# Tuning a nanobody against a TFIIB-type zinc ribbon protein

The starting design is a 125-residue nanobody (VHH) that lays its three binding loops across the strands and loops of a TFIIB-type zinc ribbon-containing protein from Priestia. All structures and binding outcomes here are computed, not measured.

Target sequence: MTNQQVIQQQFLDKFLDFILVKCPNCELCARVVKLDKKLSGSTHSCTCPHCGYLDVTNADSQGPLELSEAVDPFFQLPLYLETICPERRLWAYNLDHLQYIESYIEVKTCGACFDELSVEHSLPDWVIHKQKEALNEIQRLKDTVFCTFK

Starting design: QVQLQESGGGLVQPGGSLRLSCAASGFTRSILAMGWFRQAPGKEREFVAASRRFSGRTNYADSVKGRFTISTDNAKNTVYLQMNSLNSGDTAVYYCAARNRGGYDVDEPERYDYWGQGTQVTVSS

Folding the sequences together gives this model.
Amino acid sequence: MTNQQVIQQQFLDKFLDFILVKCPNCELCARVVKLDKKLSGSTHSCTCPHCGYLDVTNADSQGPLELSEAVDPFFQLPLYLETICPERRLWAYNLDHLQYIESYIEVKTCGACFDELSVEHSLPDWVIHKQKEALNEIQRLKDTVFCTFK
Amino acid sequence: QVQLQESGGGLVQPGGSLRLSCAASGFTRSILAMGWFRQAPGKEREFVAASRRFSGRTNYADSVKGRFTISTDNAKNTVYLQMNSLNSGDTAVYYCAARNRGGYDVDEPERYDYWGQGTQVTVSS
């Protein structure tokens, strides 16, 4: 594993305890959550409250996590927070991750906030180039999740 | 009803090549991985290769790495297995499998929900 891959995993780790995915049965919002392996026998579950889909897995036995754009690293399901913006994929694991992306854009476009984000936490340059479109899609995605949980 | 149909098996000389195909139909739910297993007479079914649909990642048994290549055509719901440099140890019935389950355990046959009928590959000396 390269140093860049290790840094990328460490950054993303803080968003991995709770992930919103598209349910493979009904395509509505399902949840990937970290479990207590001692109590459940598994490290993660995926549950859909809309149709009852359930899967479990043990990520500990598989070596380093395989990260891919717009899929969760435990079940490789498409992320629920995902859109095209306008020709690039904007995606996030959960609302906290989506909030980080929004804050990153705001800091990078303010002109004075270099100390608060390091190169190791960088997002692709296109999010700055397309900041209006990205911020609009971020708000739309937040609204979609908010309505789902009401 | 979900159906998987293998094709492309046959008789081949050592060092030869074959390409297997598996066409999937009848799905009402997303397929998250497709793979190939094989079973020689008197032996247990063993993993050959798998492809995970959304991440694009592939996995191979050590015995076939570098010789076999799995690929997919998502528009046709078809998975392929290109088998090169075949030897007598590759003689087996090859089964296509598919699953509506995620995760890393693509080499475990109990993780697959759907199975084809198999196609015979024979490498004659």

Numbering runs sequentially along each chain, without an antibody scheme. In CDR1, binder R29, S30 and L32 cover a patch formed by target P24, N25 and L77. In CDR2, binder R52 and R57 meet target E66, while binder F54 and S55 rest on target P78 and Q76. CDR3 makes backbone hydrogen bonds to target Y53, D55 and F75, sets its Y104 among target Q62, E66 and Q76, and pairs its R111 with target D55.

Each step mutates the working design, the best binder so far, and is compared with it.

## Contacts across the three loops

Step 1. Should R57L with Y104E be considered a gain-of-binding variant?

Result: No, predicted binding falls sharply. Binder R57 lies against target E66, and binder Y104 hydrogen-bonds to the backbone of target E66 and P73. The variant has no reliable pose, but removing a positive charge and adding a negative one near a glutamate is plausibly unfavorable.

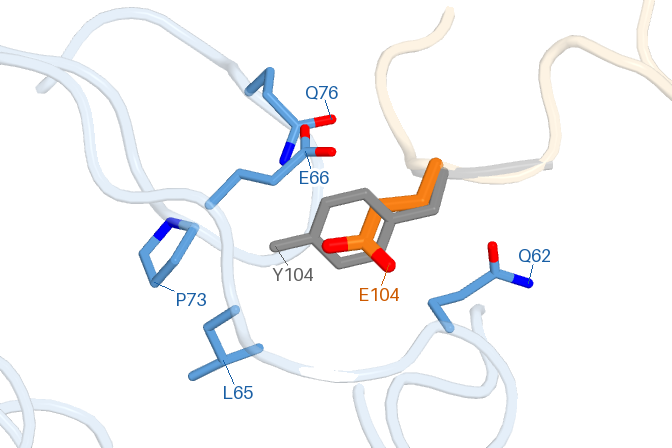
Y104E is overlaid on the earlier pose near target Q62, E66 and P73, with the old side chain gray, the new one orange and target residues blue. Here and below, any dashes link polar atoms that lie close in one sampled model; the text goes by what most predictions agree on, which may be fewer bonds.

Step 2. Is L32Q with S55D good or bad news for binding?

Result: Bad news, as modelled binding suffers greatly. Binder L32 sits against target P24 and L77, and binder S55 against target Q76. The variant cannot be placed confidently. A polar amide may suit that nonpolar patch poorly, though the new aspartate could also be responsible.

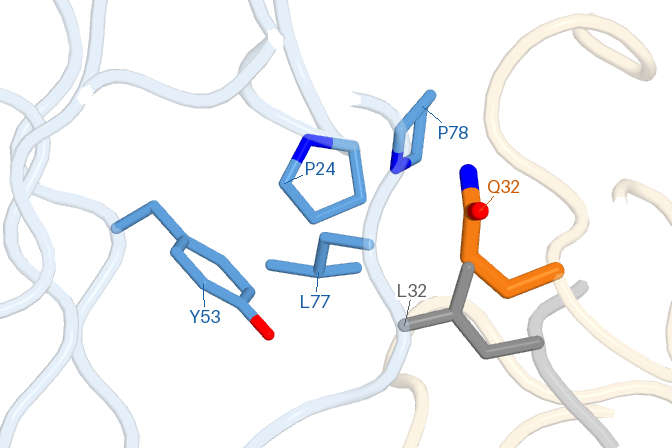
L32Q is shown with target P24, Y53, L77 and P78.

Step 3. Does S30T with S55T improve complementarity at the interface?

Result: Yes, predicted binding improves, and both mutations are kept. Binder T30 retains serine's packing and backbone hydrogen bond with target P24, and binder T55 still touches target Q76. These unchanged contacts do not explain the gain, although threonine's extra methyl may tighten the fit.

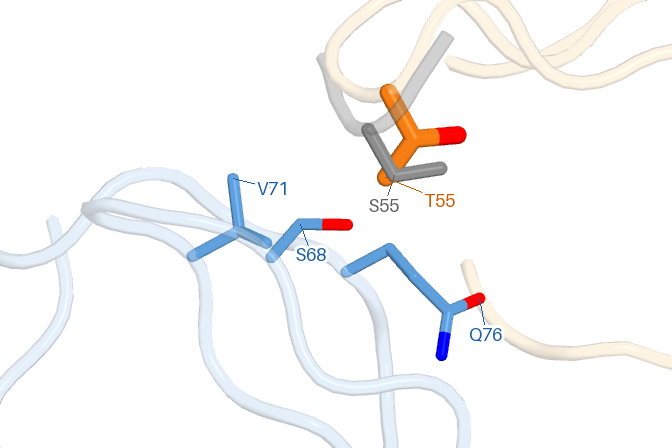
S55T is shown with target S68, V71 and Q76.

Step 4. Is R29K with Y104M expected to enhance or reduce affinity?

Result: Neither; expected affinity is about the same, and the working design stays. Binder K29 touches target N25 as arginine does. Binder M104 loses tyrosine's hydrogen bonds but still lies against target Q62, L65 and E66, and its backbone bonds to target Q62. A flexible nonpolar chain can apparently stand in for the ring.

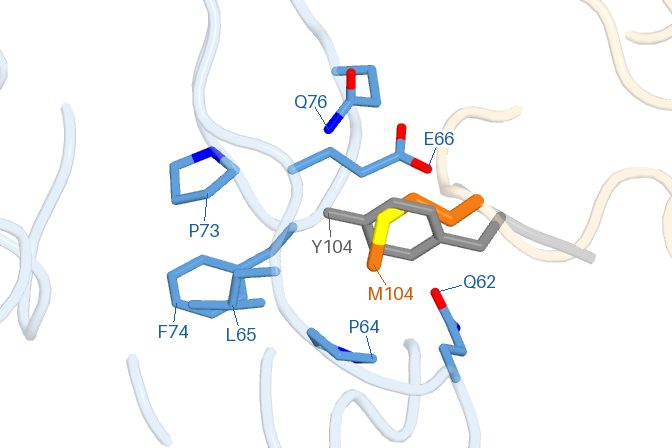
Y104M is shown with target Q62, L65, E66 and Q76.

Step 5. Is G102D with Y104G an improvement over the working design?

Result: No, it is a large predicted setback, with no dependable pose. The backbone of binder G102 bonds to target D55, so an aspartate here could be repelled. Glycine at binder position 104 also removes all of tyrosine's side-chain packing, and either change might be enough.

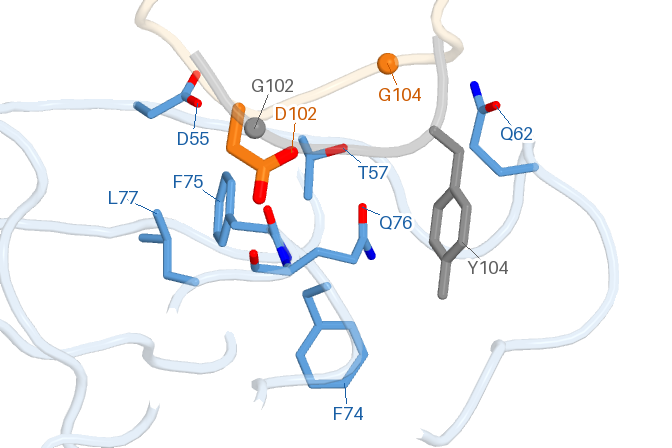
G102D and Y104G are overlaid on the earlier pose near target D55, Q62, F75 and Q76.

Step 6. Does R29P with L32V count as a gain-of-binding variant?

Result: Yes, it gains predicted binding, and both mutations join the working design. Binder P29 keeps the contact with target N25, and binder V32 those with target P24 and L77. The partners are the same, so the cause is uncertain. Proline may stiffen CDR1, while valine keeps its site nonpolar with less bulk.

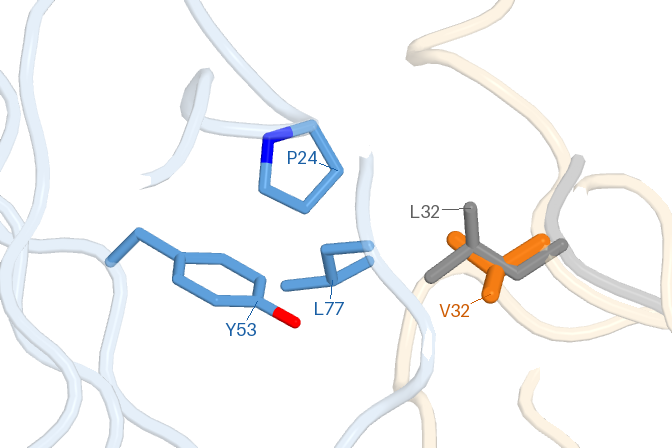
L32V is shown with target P24, Y53 and L77.

Step 7. Is F54L with Y104W good or bad news for binding?

Result: Bad news, with a steep drop in computed binding. In the working design, binder F54 rests on target P78, and binder Y104 fits among target Q62, E66, F74 and Q76. No trustworthy pose emerges for the variant. Tryptophan may be too broad, or leucine may cover the proline less well than a flat ring.

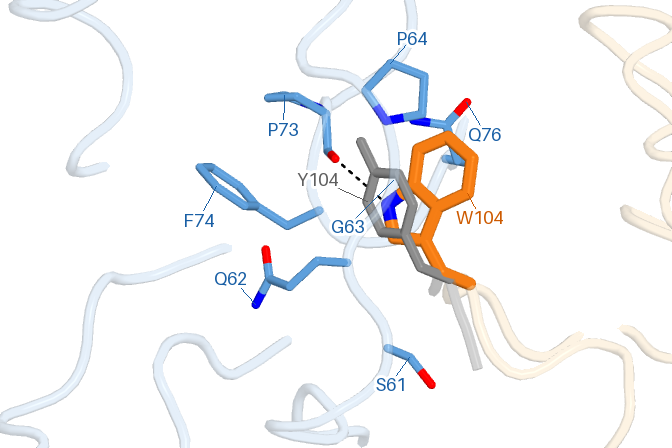
Y104W is shown with target Q62, P73, F74 and Q76.

Step 8. Does T30M with E108R make the interface more complementary?

Result: Yes, modelled binding improves, and both mutations carry forward. Binder M30 keeps the packing and backbone-to-backbone bond with target P24, trading threonine's additional hydrogen bond for reach to target E27 and P78. Elsewhere, binder N100 and G102 lose bonds to target N25 and D55. Binder position 108 has no lasting contact before or after, so methionine's wider packing is a plausible cause, though the charge reversal may contribute.

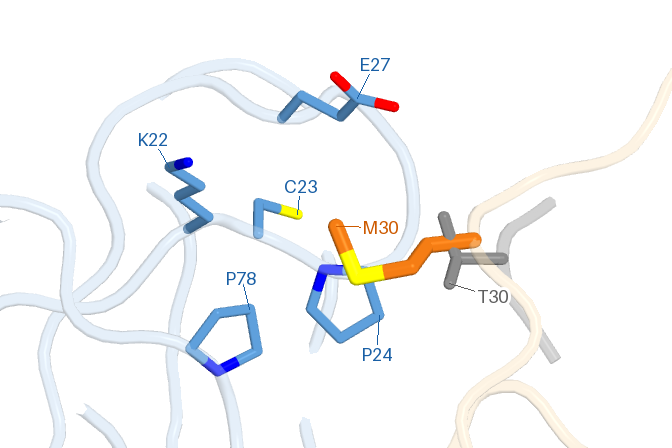
T30M is shown with target P24, E27 and P78.

## The CDR3 core and the CDR1 edge

Step 9. Should M30T with Y104F raise or lower affinity?

Result: It is expected to lower it. Binder T30 regains its extra bond to target P24 but no longer reaches target E27 or P78. Binder F104, lacking the hydroxyl, loses the bonds to the backbone of target E66 and P73, along with packing against target Q62 and L65. Either mutation could account for the decline.

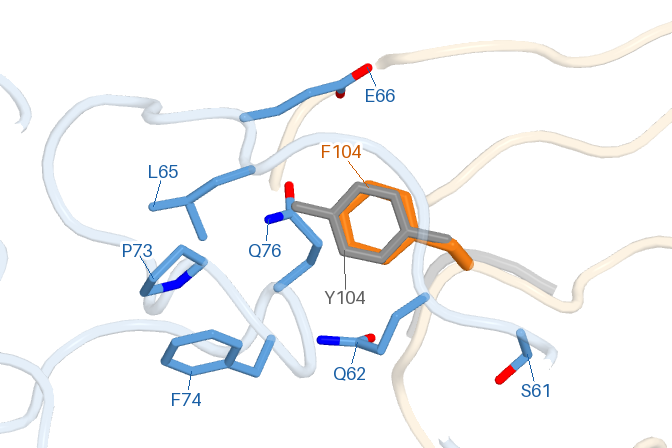
Y104F is shown with target Q62, L65, E66 and P73.

Step 10. Does G102Q with G103W improve on the working design?

Result: No, predicted binding is far weaker, and the pose is uncertain. Binder G102 only grazes target Y53, D55, F75 and L77, while binder G103 pairs backbone to backbone with target F75. Such a close approach probably leaves little room for large side chains.

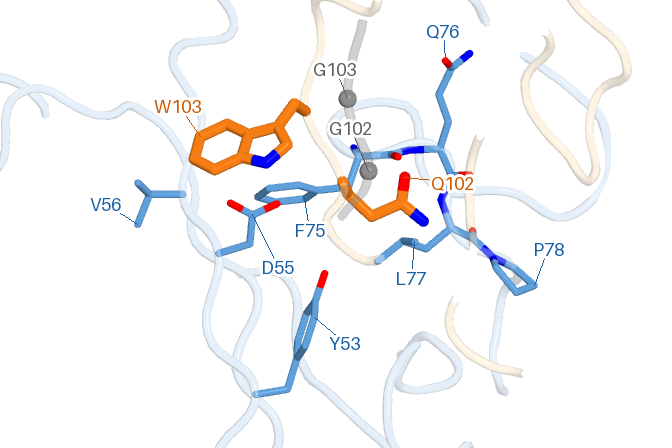
G102Q and G103W are overlaid on the earlier pose near target Y53, D55, F75 and L77.

Step 11. Is N100Y with Y104K a gain-of-binding variant?

Result: No, it loses heavily in predicted binding. Binder Y100 keeps its backbone bond to target Y53 and adds packing there and on target P24. Binder K104 bonds to target Q62 and P64 instead of E66 and P73, and leaves target L65 and F74. A charge may be costly in this partly nonpolar site, but the mutations are not tested separately.

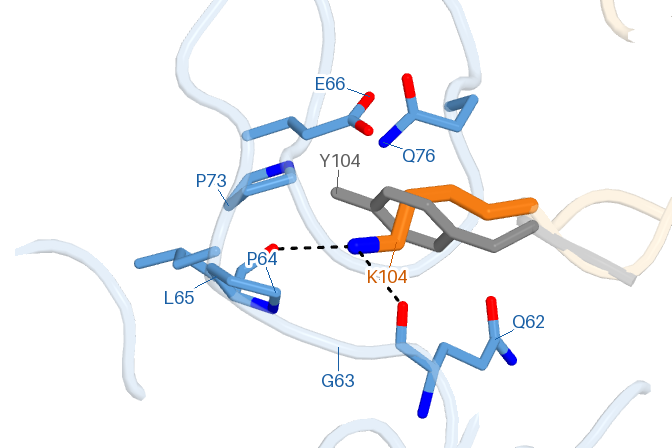
Y104K is shown with target Q62, P64, L65 and E66.

Step 12. Is M30W with R101Y good or bad news for binding?

Result: Bad news, since computed binding is much poorer. Binder M30 spans target P24, E27 and P78, and binder R101 lies against target D55. With no credible pose, explanations are tentative: rigid tryptophan may not fit where methionine bends, and tyrosine removes a positive charge beside an aspartate.

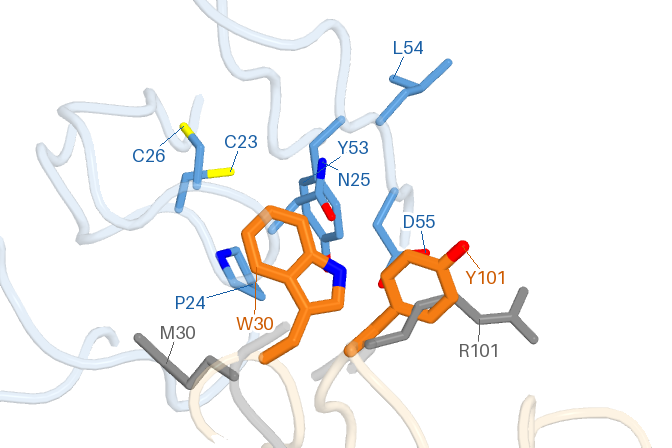
M30W and R101Y are overlaid on the earlier pose near target P24, N25, Y53 and D55.

## Around target E66, D55 and Y53

Step 13. Does R52L with R101Q improve the fit to the target?

Result: No, modelled binding worsens. Binder L52 loses arginine's salt bridge to target E66 and hydrogen bond to target Q76. Binder R57, which also bridges to target E66 in the working design, lets go too. Binder Q101 still touches target D55, but without a charge. Weaker electrostatic pairing is a likely cause.

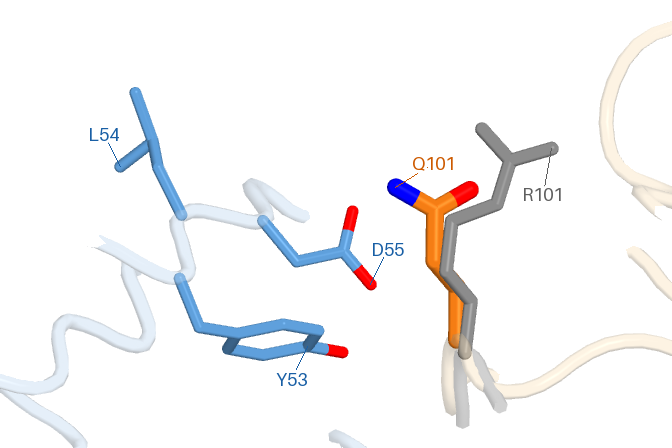
R101Q is shown with target Y53, L54 and D55.

Step 14. Is R57K with G103N expected to enhance or reduce affinity?

Result: It is expected to reduce it. Binder K57 loses its hold on target E66, and binder R52 loses its salt bridge there. Binder N103 bonds to the backbone of target V56 in place of F75. Charge alone may not replace arginine, or asparagine may shift CDR3.

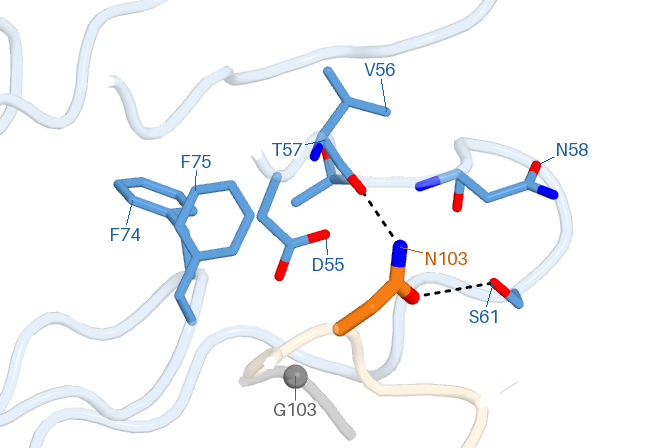
G103N is shown with target D55, V56 and F75.

Step 15. Is R57L with R111V an advance on the working design?

Result: No, predicted binding falls far behind. Binder L57 only brushes target E66, and binder V111 no longer reaches target D55. Both arginines' salt bridges disappear, suggesting that nonpolar side chains serve these acidic sites poorly.

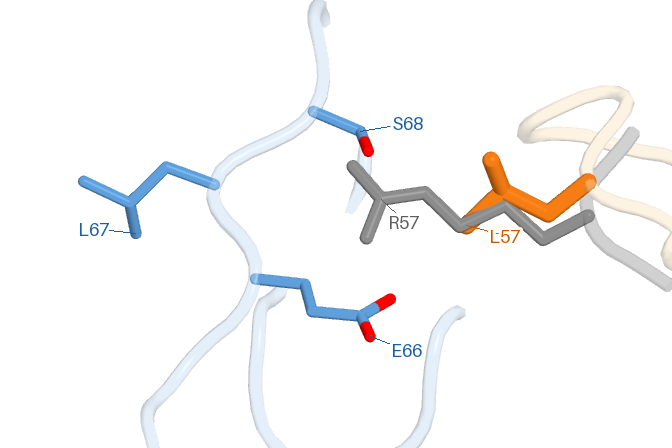
R57L is shown with target E66, L67 and S68.

Step 16. Should N100Q with D105V be considered a gain-of-binding variant?

Result: No, the predicted loss is large. Binder Q100 keeps its backbone bond to target Y53 and adds hydrogen bonds to target P24 and N25. Binder position 105 has no stable contact either way, and binder Y104 slips off target L65. These contacts hardly explain the loss; binder D105 may help shape CDR3.

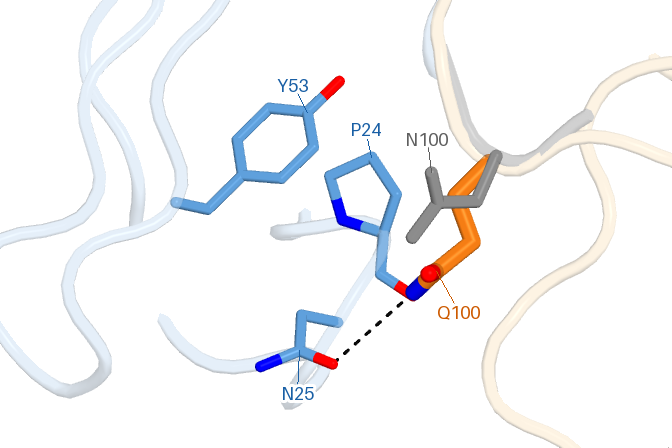
N100Q is shown with target P24, N25 and Y53.

## The whole interface

The best design comes from step 8. It carries R29P, S30M (by way of threonine), L32V, S55T and E108R, has a confidently modelled interface, and is predicted to bind far better than the start.

Final design: QVQLQESGGGLVQPGGSLRLSCAASGFTPMIVAMGWFRQAPGKEREFVAASRRFTGRTNYADSVKGRFTISTDNAKNTVYLQMNSLNSGDTAVYYCAARNRGGYDVDRPERYDYWGQGTQVTVSS

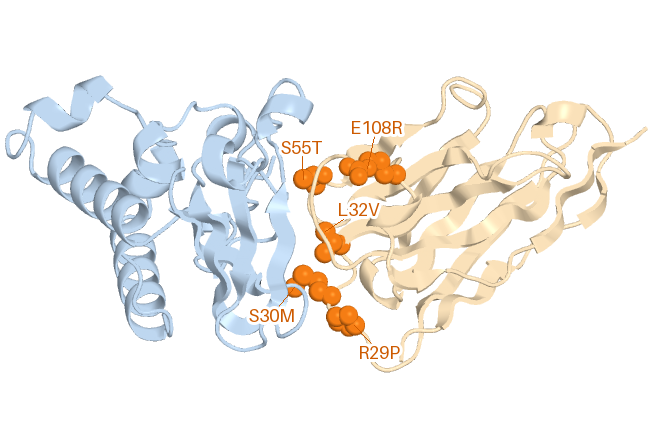
The final complex shows the target in pale blue and the binder in pale orange, with side chains that differ from the start as orange spheres.

The predictions favor a nonpolar CDR1 around target P24, with proline at binder position 29, flexible methionine at 30 and compact valine at 32. Nearby, binder F54 and T55 cover target P78 and Q76. They also favor keeping arginine at binder positions 52 and 57 for target E66, and at 101 and 111 for target D55.

In CDR3, the favored binder keeps N100, G102, G103 and D105, with Y104 supplying both packing and hydrogen bonds to the target backbone. Methionine appears tolerable at 104.

Because mutations come in pairs, each single-position preference is an inference. With that caution, the predictions argue against removing the arginines that face the target's acids, enlarging the glycines at binder positions 102 and 103, making 32 polar, placing tryptophan at 30, or giving 104 a charged, tiny or oversized residue.